The target is a pentapeptide repeat-containing protein from Bacteroidota, or possibly one domain of it: MSEVYISEQNYSNSNFAESPLQTGEYENCTFKNCNFEYADFSGFKFNDCEFTDCNLSMANLNSTAFRDVIFKDSKMLGLAFDSCNDFGLSFKFENCLLSNSIFYKLSLRKTVFKDCVLHETDFSEADLRNAAFLNCDLSGATFDRTNLEQTDFRTAFNFAFNPDNNKMKGAKFSPSNLSGLLLHHKIIIDKNA

The starting design is an 86-residue minibinder: DEREEAREVRQGLYFIMEVLYFAKKRLSKEDFRRFIRDLAIFFQSLLEFAEKNGEDTVTIRVNGFKLRKFTRKQIEKVFKFLESIE

Predicted starting complex, target first:
């Protein structure tokens, strides 16, 4: 294994889809306005790193480690996070486009998604205890056999899932979005009544 | 049943991701973008066929030989995904 250790480097405006980033362990590094579309991150370790204004769509995350990683303002379509190395897994997302990403069976306790588009994401069997979806669009997101205890949905929208299939104790909702827990019954909600 | 449906949808997405990753390594940038567009058109056609015939599955046959079976849910997921990355 060719593993290098890189710390406190700031990368900007780079096309790593064409000139791949060197495989290794990156600590306290920043990546700003970088293209990682279809990048092969297998074997990479990111500790205390921040990705801002990046395109990470379709990156290969097999055995990739994320520890205290922040993703901001990034395009992150079709990421199979369930294939990552989940030892010490810790990340958060702010203003990210995460559509079609897979979080199946992950431990995501206390994970924060803020201002994210999460269309068609898969959270089946994930542990989301004390996680938060702050102002997130959850259209088509799947929550099945998911631990949602104490999960904050108060500002989330467009979700539709069956609460009976999930652990719901202490999950937080607002009156305006409670209908998302009823739509699996295929009821008619008449806004003119 | 919902568990089986969710698994099938997820497997459809894994399939298309593998196809795209393989194609990305072998095609030029322009040919790859055309490949994605052609796949989207193909899956759109499968979806239209399923909707027109009221089918929950579509079986693709070549010269009478069964090649692959897709559920309508898989087709919808894959089409939406390809459209999103076009």
């Amino acid at each position: 294994m060719s593993e290098v250790y890189i710390s406190e480097q700031n990368y900007s405006n780079s096309n790593f889809a064409e000139s791949p980033l060197q495989t290794g362990e990156y600590e306290n590094c920043t990546f700003k306005n970088c293209n990682f579309e279809y990048a092969d991150f297998s074997g990479f370790k990111f500790n205390d790193c921040e990705f801002t204004d990046c395109n990470l769509s379709m990156a290969n995350l097999n055995s990739t480690a994320f520890r205290d990683v922040i993703f901001k303002d990034s395009k992150m379509l079709g990421l199979a996070f369930d294939s990552c190395n989940d030892f010490g897994l810790s990340f958060k997302f702010e203003n990210c486009l995460l559509s079609n990403s897979i979080f199946y069976k992950l431990s995501l306790r206390k994970t924060v998604f803020k201002d994210c588009v999460l269309h068609e994401t898969d959270f089946s069997e994930a542990d989301l205890r004390n996680a938060a979806f702050l102002n997130c669009d959850l259209s088509g997101a799947t929550f099945d056999r998911t631990n949602l205890e104490q999960t904050d949905f108060r500002t989330a929208f467009n979700f539709a899932f069956n609460p009976d299939n999930n652990k719901m104790k202490g999950a937080k909702f607002s009156p305006s979005n409670l209908s998302g827990l009823l739509l699996h019954h295929k009821i008619i909600i008449d806004k003119n009544a | 049943d919902e568990r089986e449906e969710a698994r099938e949808v997820r497997q459809g997405l894994y399939f298309i991701m593998e196809v795209l990753y393989f194609a990305k390594k072998r095609l030029s940038k322009e040919d790859f973008r055309r490949f994605i567009r052609d796949l989207a058109i193909f899956f759109q056609s499968l979806l239209e066929f399923a909707e027109k015939n009221g089918e929950d599955t579509v079986t693709i046959r070549v010269n009478g030989f069964k090649l692959r079976k897709f559920t309508r849910k898989q087709i919808e997921k894959v089409f939406k995904f390809l459209e999103s990355i076009e």

The site consists mostly of target loops. The binder's first helix runs from the charged target residues D144, R145 and D122, across the nonpolar I102 and M58, to Y38, which the second helix also touches. The third helix meets target L77, N100 and E120. All structures and binding effects described here are computed, and experiments could show otherwise. Each variant is built on, and compared with, the best design so far, called the template.

The first replacement is F to H at position 81, in the third helix, where F81 rests against target M58 and N100. This variant is a far poorer predicted binder, with no reliable placement on the target. Histidine is probably too polar for a spot beside methionine.

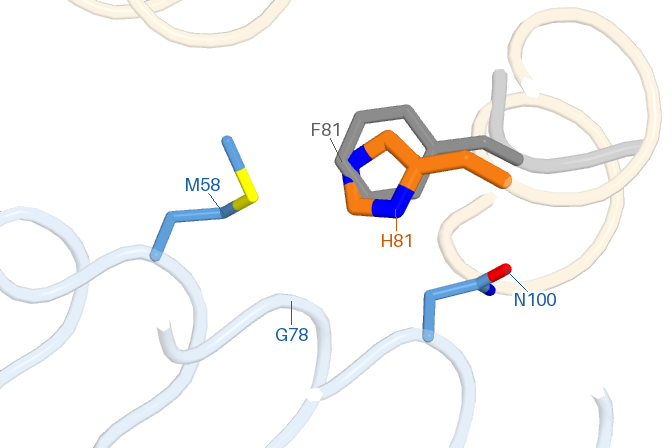
F to H at position 81, with target M58, G78 and N100; in all close-ups the old side chain is gray, the new one orange and the target's residues blue. Here and below, any dashes link polar atoms that lie close in one sampled model; the text goes by what most predictions agree on, which may be fewer bonds.

In the first helix, binder R10 lies against target I102 and Y104 and forms a salt bridge with D122. Changing R to I at position 10 is expected to hurt greatly. No dependable complex emerges, plausibly because a short, branched hydrocarbon cannot pair with the aspartate.

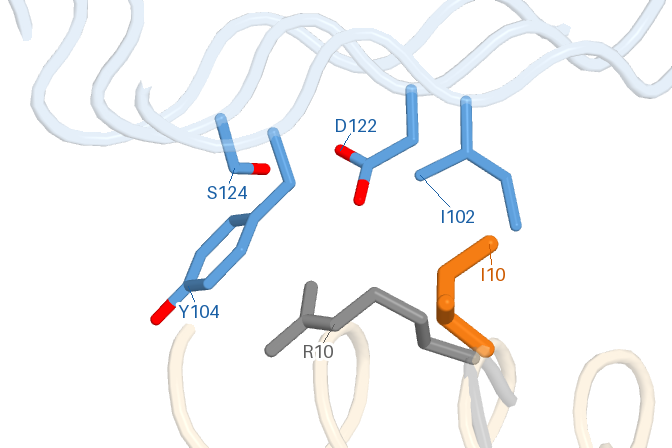
R to I at position 10, with target I102, Y104, D122 and S124.

The next variant has Y to R at position 21, where the first-helix tyrosine leans on target N60. The replacement is expected to help, and this variant becomes the template. Arginine keeps that contact and adds a hydrogen bond to the backbone of target M58, probably because its flexible chain brings a donor within reach. Elsewhere, binder R3 gains a salt bridge with target E125, while binder R10 and L13 ease away from target I102.

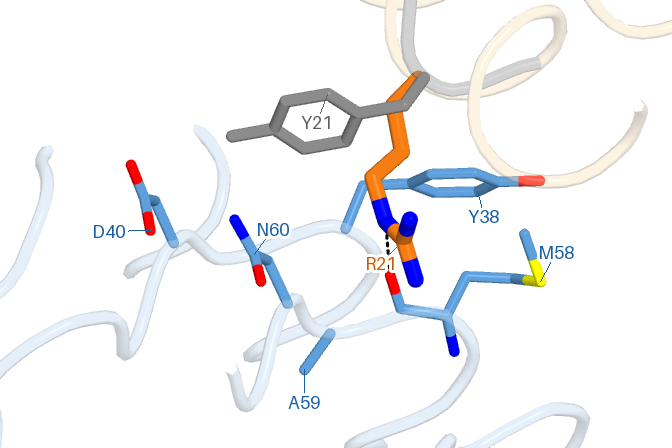
Y to R at position 21, with target Y38, D40, M58, A59 and N60.

Besides pairing with target E125, binder R3 lies against the like-charged target R145. With R to H at position 3, predicted binding is about the same, and the template stays. Histidine hydrogen-bonds to R145, so the lost salt bridge may be offset by that bond and by reduced repulsion.

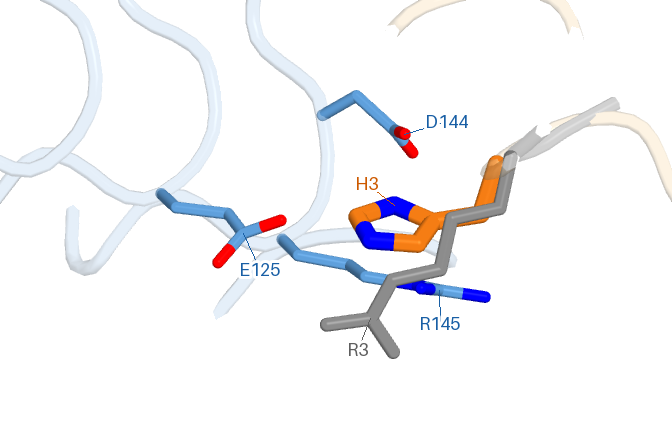
R to H at position 3, with target E125, D144 and R145.

Binder L13, in the first helix, now only grazes target I102. Replacing L with H at position 13 gives a much poorer predicted binder. The histidine touches target I102 and N100 and hydrogen-bonds to the N100 backbone, while binder M17 loses contact with target G78. The added contacts do not explain the decline, though burying a polar ring may be costly.

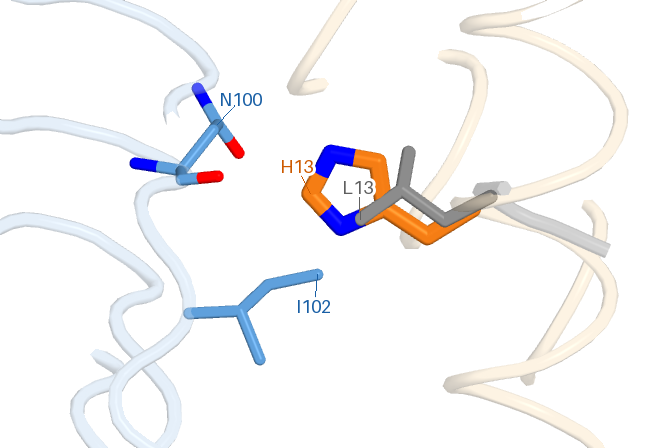
L to H at position 13, with target N100 and I102.

One variant combines L to R at position 20, R to Y at position 21 and K to R at position 24. These first-helix residues touch target M58, the M58 backbone and N60, and Y38, respectively. Together the replacements are expected to hurt severely, and the binder's position becomes uncertain. A charge beside M58 and the lost backbone bond are both plausible causes, but the effects cannot be separated.

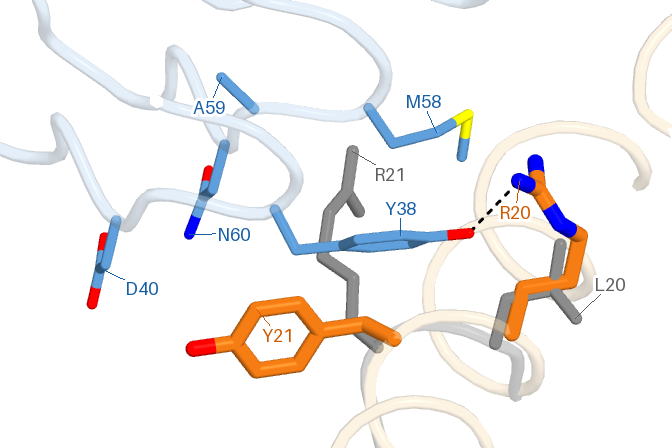
R to Y at position 21 and L to R at position 20, with target Y38, D40, M58, A59 and N60.

A single replacement, L to F at position 20, enlarges the residue resting on target M58. The result is a far poorer predicted binder. Phenylalanine still touches M58, but binder I85 loses target L77 and binder R3 loses its salt bridge, suggesting that the ring shifts how the binder sits.

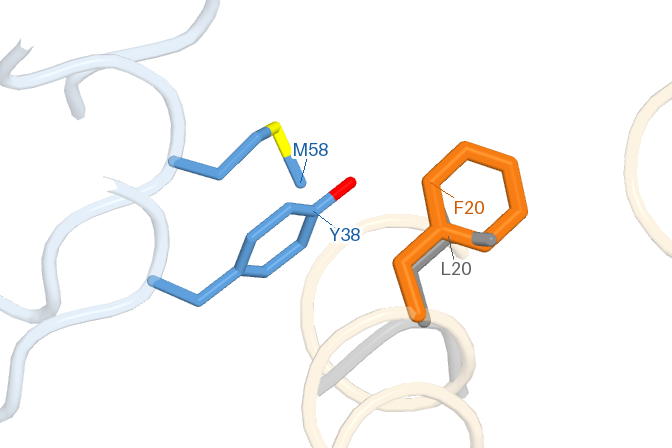
L to F at position 20, with target Y38 and M58.

Another variant carries L to Y at position 13, L to A at position 20 and F to W at position 32. The original residues graze target I102, rest on M58 and, from the second helix, contact Y38, respectively. This set is expected to hurt badly and yields no trustworthy binding arrangement. Added bulk or a gap beside M58 could be responsible, but no single replacement can be blamed.

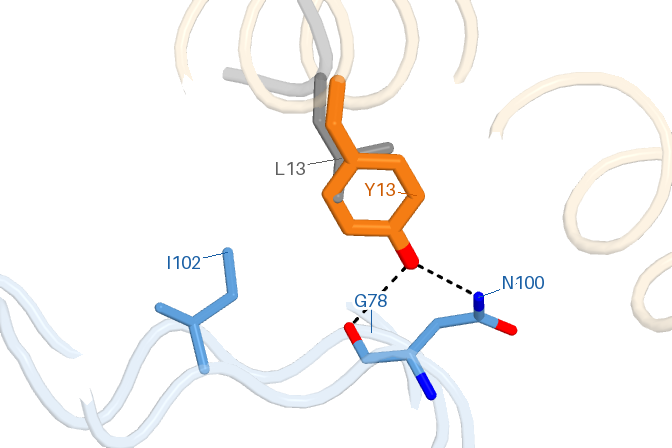
L to Y at position 13, with target G78, N100 and I102.

In the template, binder R10 contacts target Y104 and pairs with D122. The variant with R to L at position 10 is a poorer predicted binder. Leucine touches target I102, Y104 and D122, but nonpolar contact apparently cannot make up for the charge pair. The salt bridge from binder R3 also disappears.

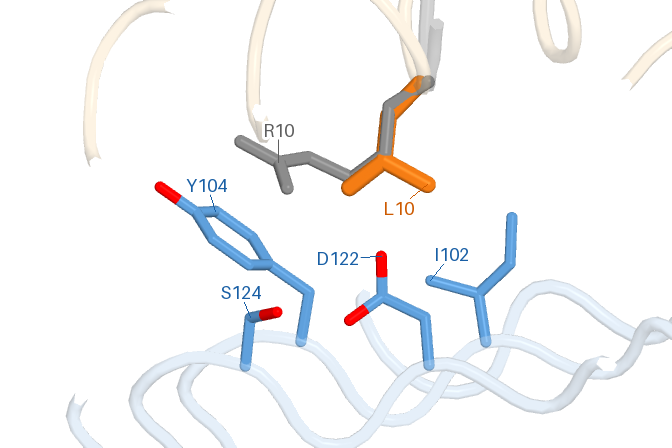
R to L at position 10, with target I102, Y104, D122 and S124.

Changing R to T at position 10 puts a small polar residue in place of the same arginine. This too is expected to hurt. Threonine touches target I102 and hydrogen-bonds to D122 but misses Y104, so a neutral hydrogen bond seems an inadequate substitute for arginine's charge and reach.

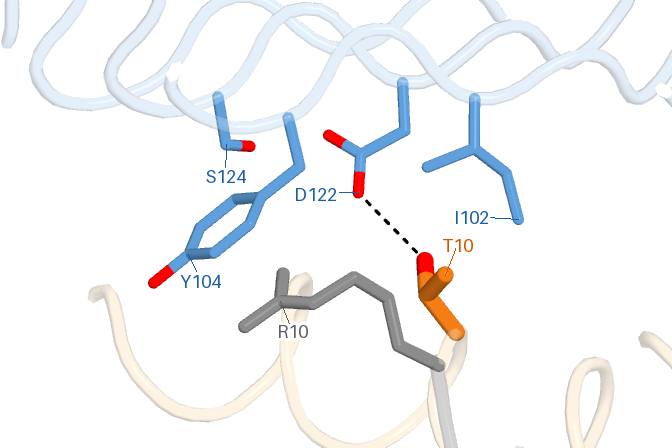
R to T at position 10, with target I102, Y104, D122 and S124.

Binder A6, in the first helix, has no consistent contact with the target. With A to N at position 6, the design is a better predicted binder and becomes the template. Asparagine hydrogen-bonds to target D144, and binder E2 regains its bond to target N165. The amide likely supplies a partner for the aspartate without sacrificing an existing contact.

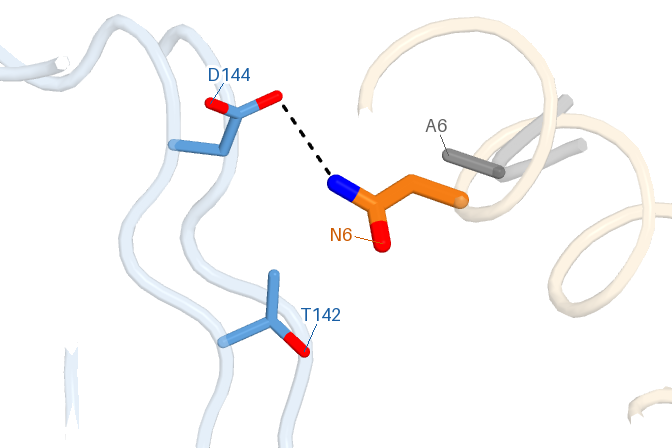
A to N at position 6, with target T142 and D144.

The next variant joins K to H at position 24, T to S at position 57 and F to L at position 81. Binder K24 touches target Y38, T57 lies in a strand with no lasting target contact, and F81 meets target M58 and N100. The combination is expected to help, and all three replacements enter the template. H24 keeps Y38, S57 stays out of contact, and L81 retains only N100. Binder K29 gains a salt bridge with target E18, binder S84 reaches target L77, and binder K77 moves its backbone hydrogen bond from target E120 to G140. The binder may be settling more favorably, though no one replacement can take the credit.

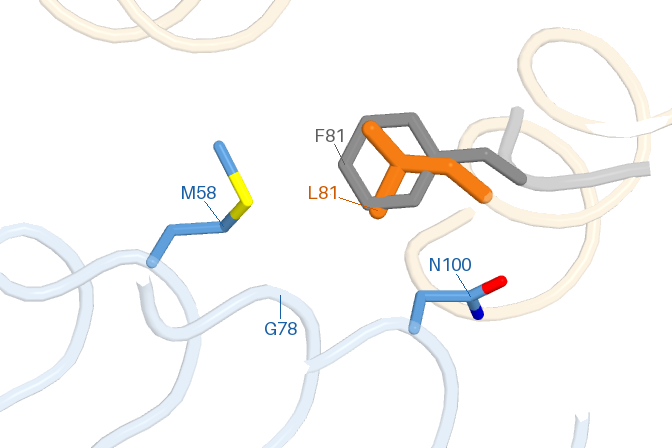
F to L at position 81, with target M58, G78 and N100.

On this template, L to F at position 20 again alters the residue against target M58. Again the variant is a poorer predicted binder, though by a smaller margin. Phenylalanine keeps the contact, so the contacts offer no explanation; leucine's shape may simply fit better.

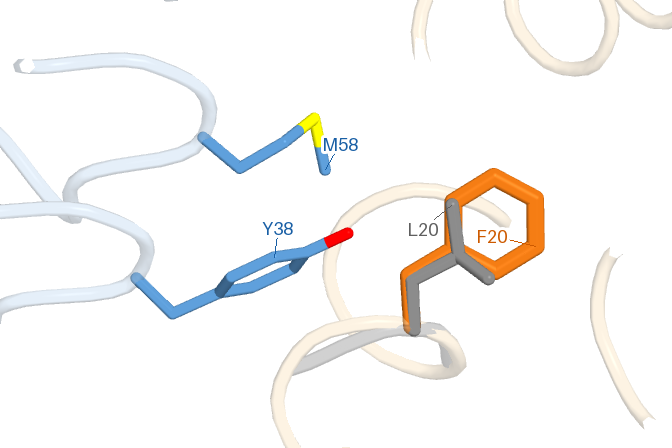
L to F at position 20 on the updated template, with target Y38 and M58.

Binder R10 now lies against target Y104 and D122, pairs with D122 and hydrogen-bonds to S124. Replacing R with H at position 10 is expected to hurt greatly. Histidine keeps the packing and hydrogen-bonds to D122, but loses the salt bridge and S124; binder R3 and K29 lose their salt bridges too. A long, reliably positive side chain again appears important.

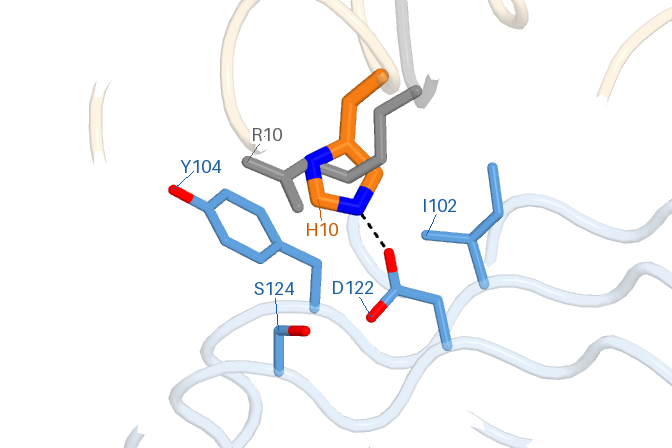
R to H at position 10, with target I102, Y104, D122 and S124.

In the third helix, binder K80 lies along target E120 and forms a salt bridge with it. Changing K to H at position 80 leaves predicted binding essentially unchanged, and the template is kept. Histidine still touches E120 and adds a hydrogen bond to target N100. That bond may compensate, particularly as binder K77 also pairs with E120.

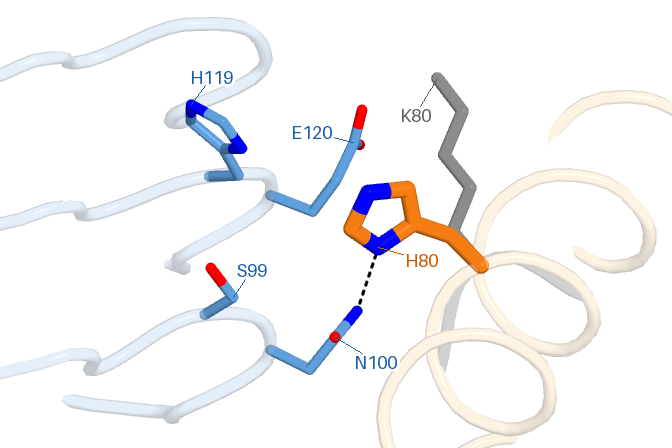
K to H at position 80, with target S99, N100, H119 and E120.

A further variant has R to Y at position 3, L to F at position 13 and K to R at position 29. The original residues contact target E125 and R145, I102, and E18, respectively. It is a much poorer predicted binder. Y3 keeps R145 but loses the E125 salt bridge, F13 touches both I102 and N100, and R29 preserves the pairing with E18. Crowding at position 13 would fit the other ring-bearing variants there, but this combination cannot establish it.

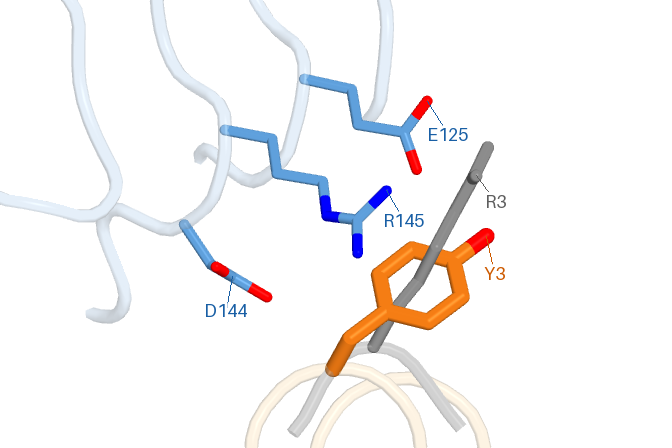
R to Y at position 3, with target E125, D144 and R145.

The best design overall carries A to N at position 6, Y to R at position 21, K to H at position 24, T to S at position 57 and F to L at position 81. It is a far better predicted binder than the starting design, with a confidently modelled interface: DEREENREVRQGLYFIMEVLRFAHKRLSKEDFRRFIRDLAIFFQSLLEFAEKNGEDSVTIRVNGFKLRKFTRKQIEKVFKLLESIE

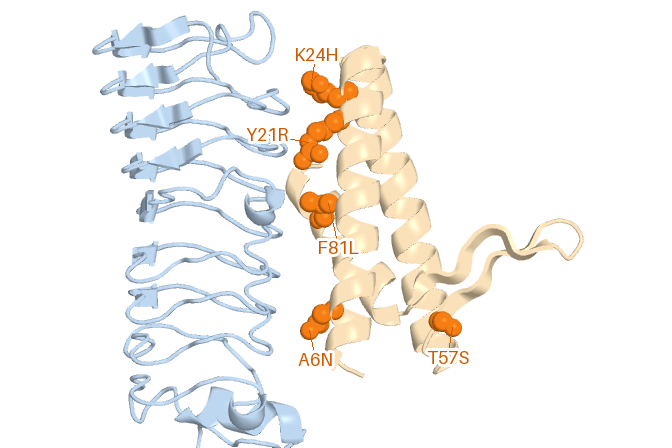
The whole final complex, with the target pale blue, the binder pale orange and side chains that differ from the start as orange spheres.

The predictions favor a nonpolar center with well-placed polar contacts around it. In the center, binder L13 meets target I102, M17 and L20 meet M58, and I85 meets M58 and L77. Leucine is preferred at positions 13 and 20, and position 81 accommodates leucine or phenylalanine. Binder H24 and F32 cover target Y38.

Among the polar contacts, the predictions favor arginine at position 10 for target D122, arginine at position 21 for the backbone of target M58 and A59, and asparagine at position 6 for target D144. Binder R3, K29, K77 and K80 pair with target glutamates, although positions 3 and 80 each tolerate histidine. The changes to avoid, on these predictions, are giving up R10, putting histidine at position 13 or 81, and putting phenylalanine at position 20. Larger rings at position 13 also warrant caution, though they appear only in combinations.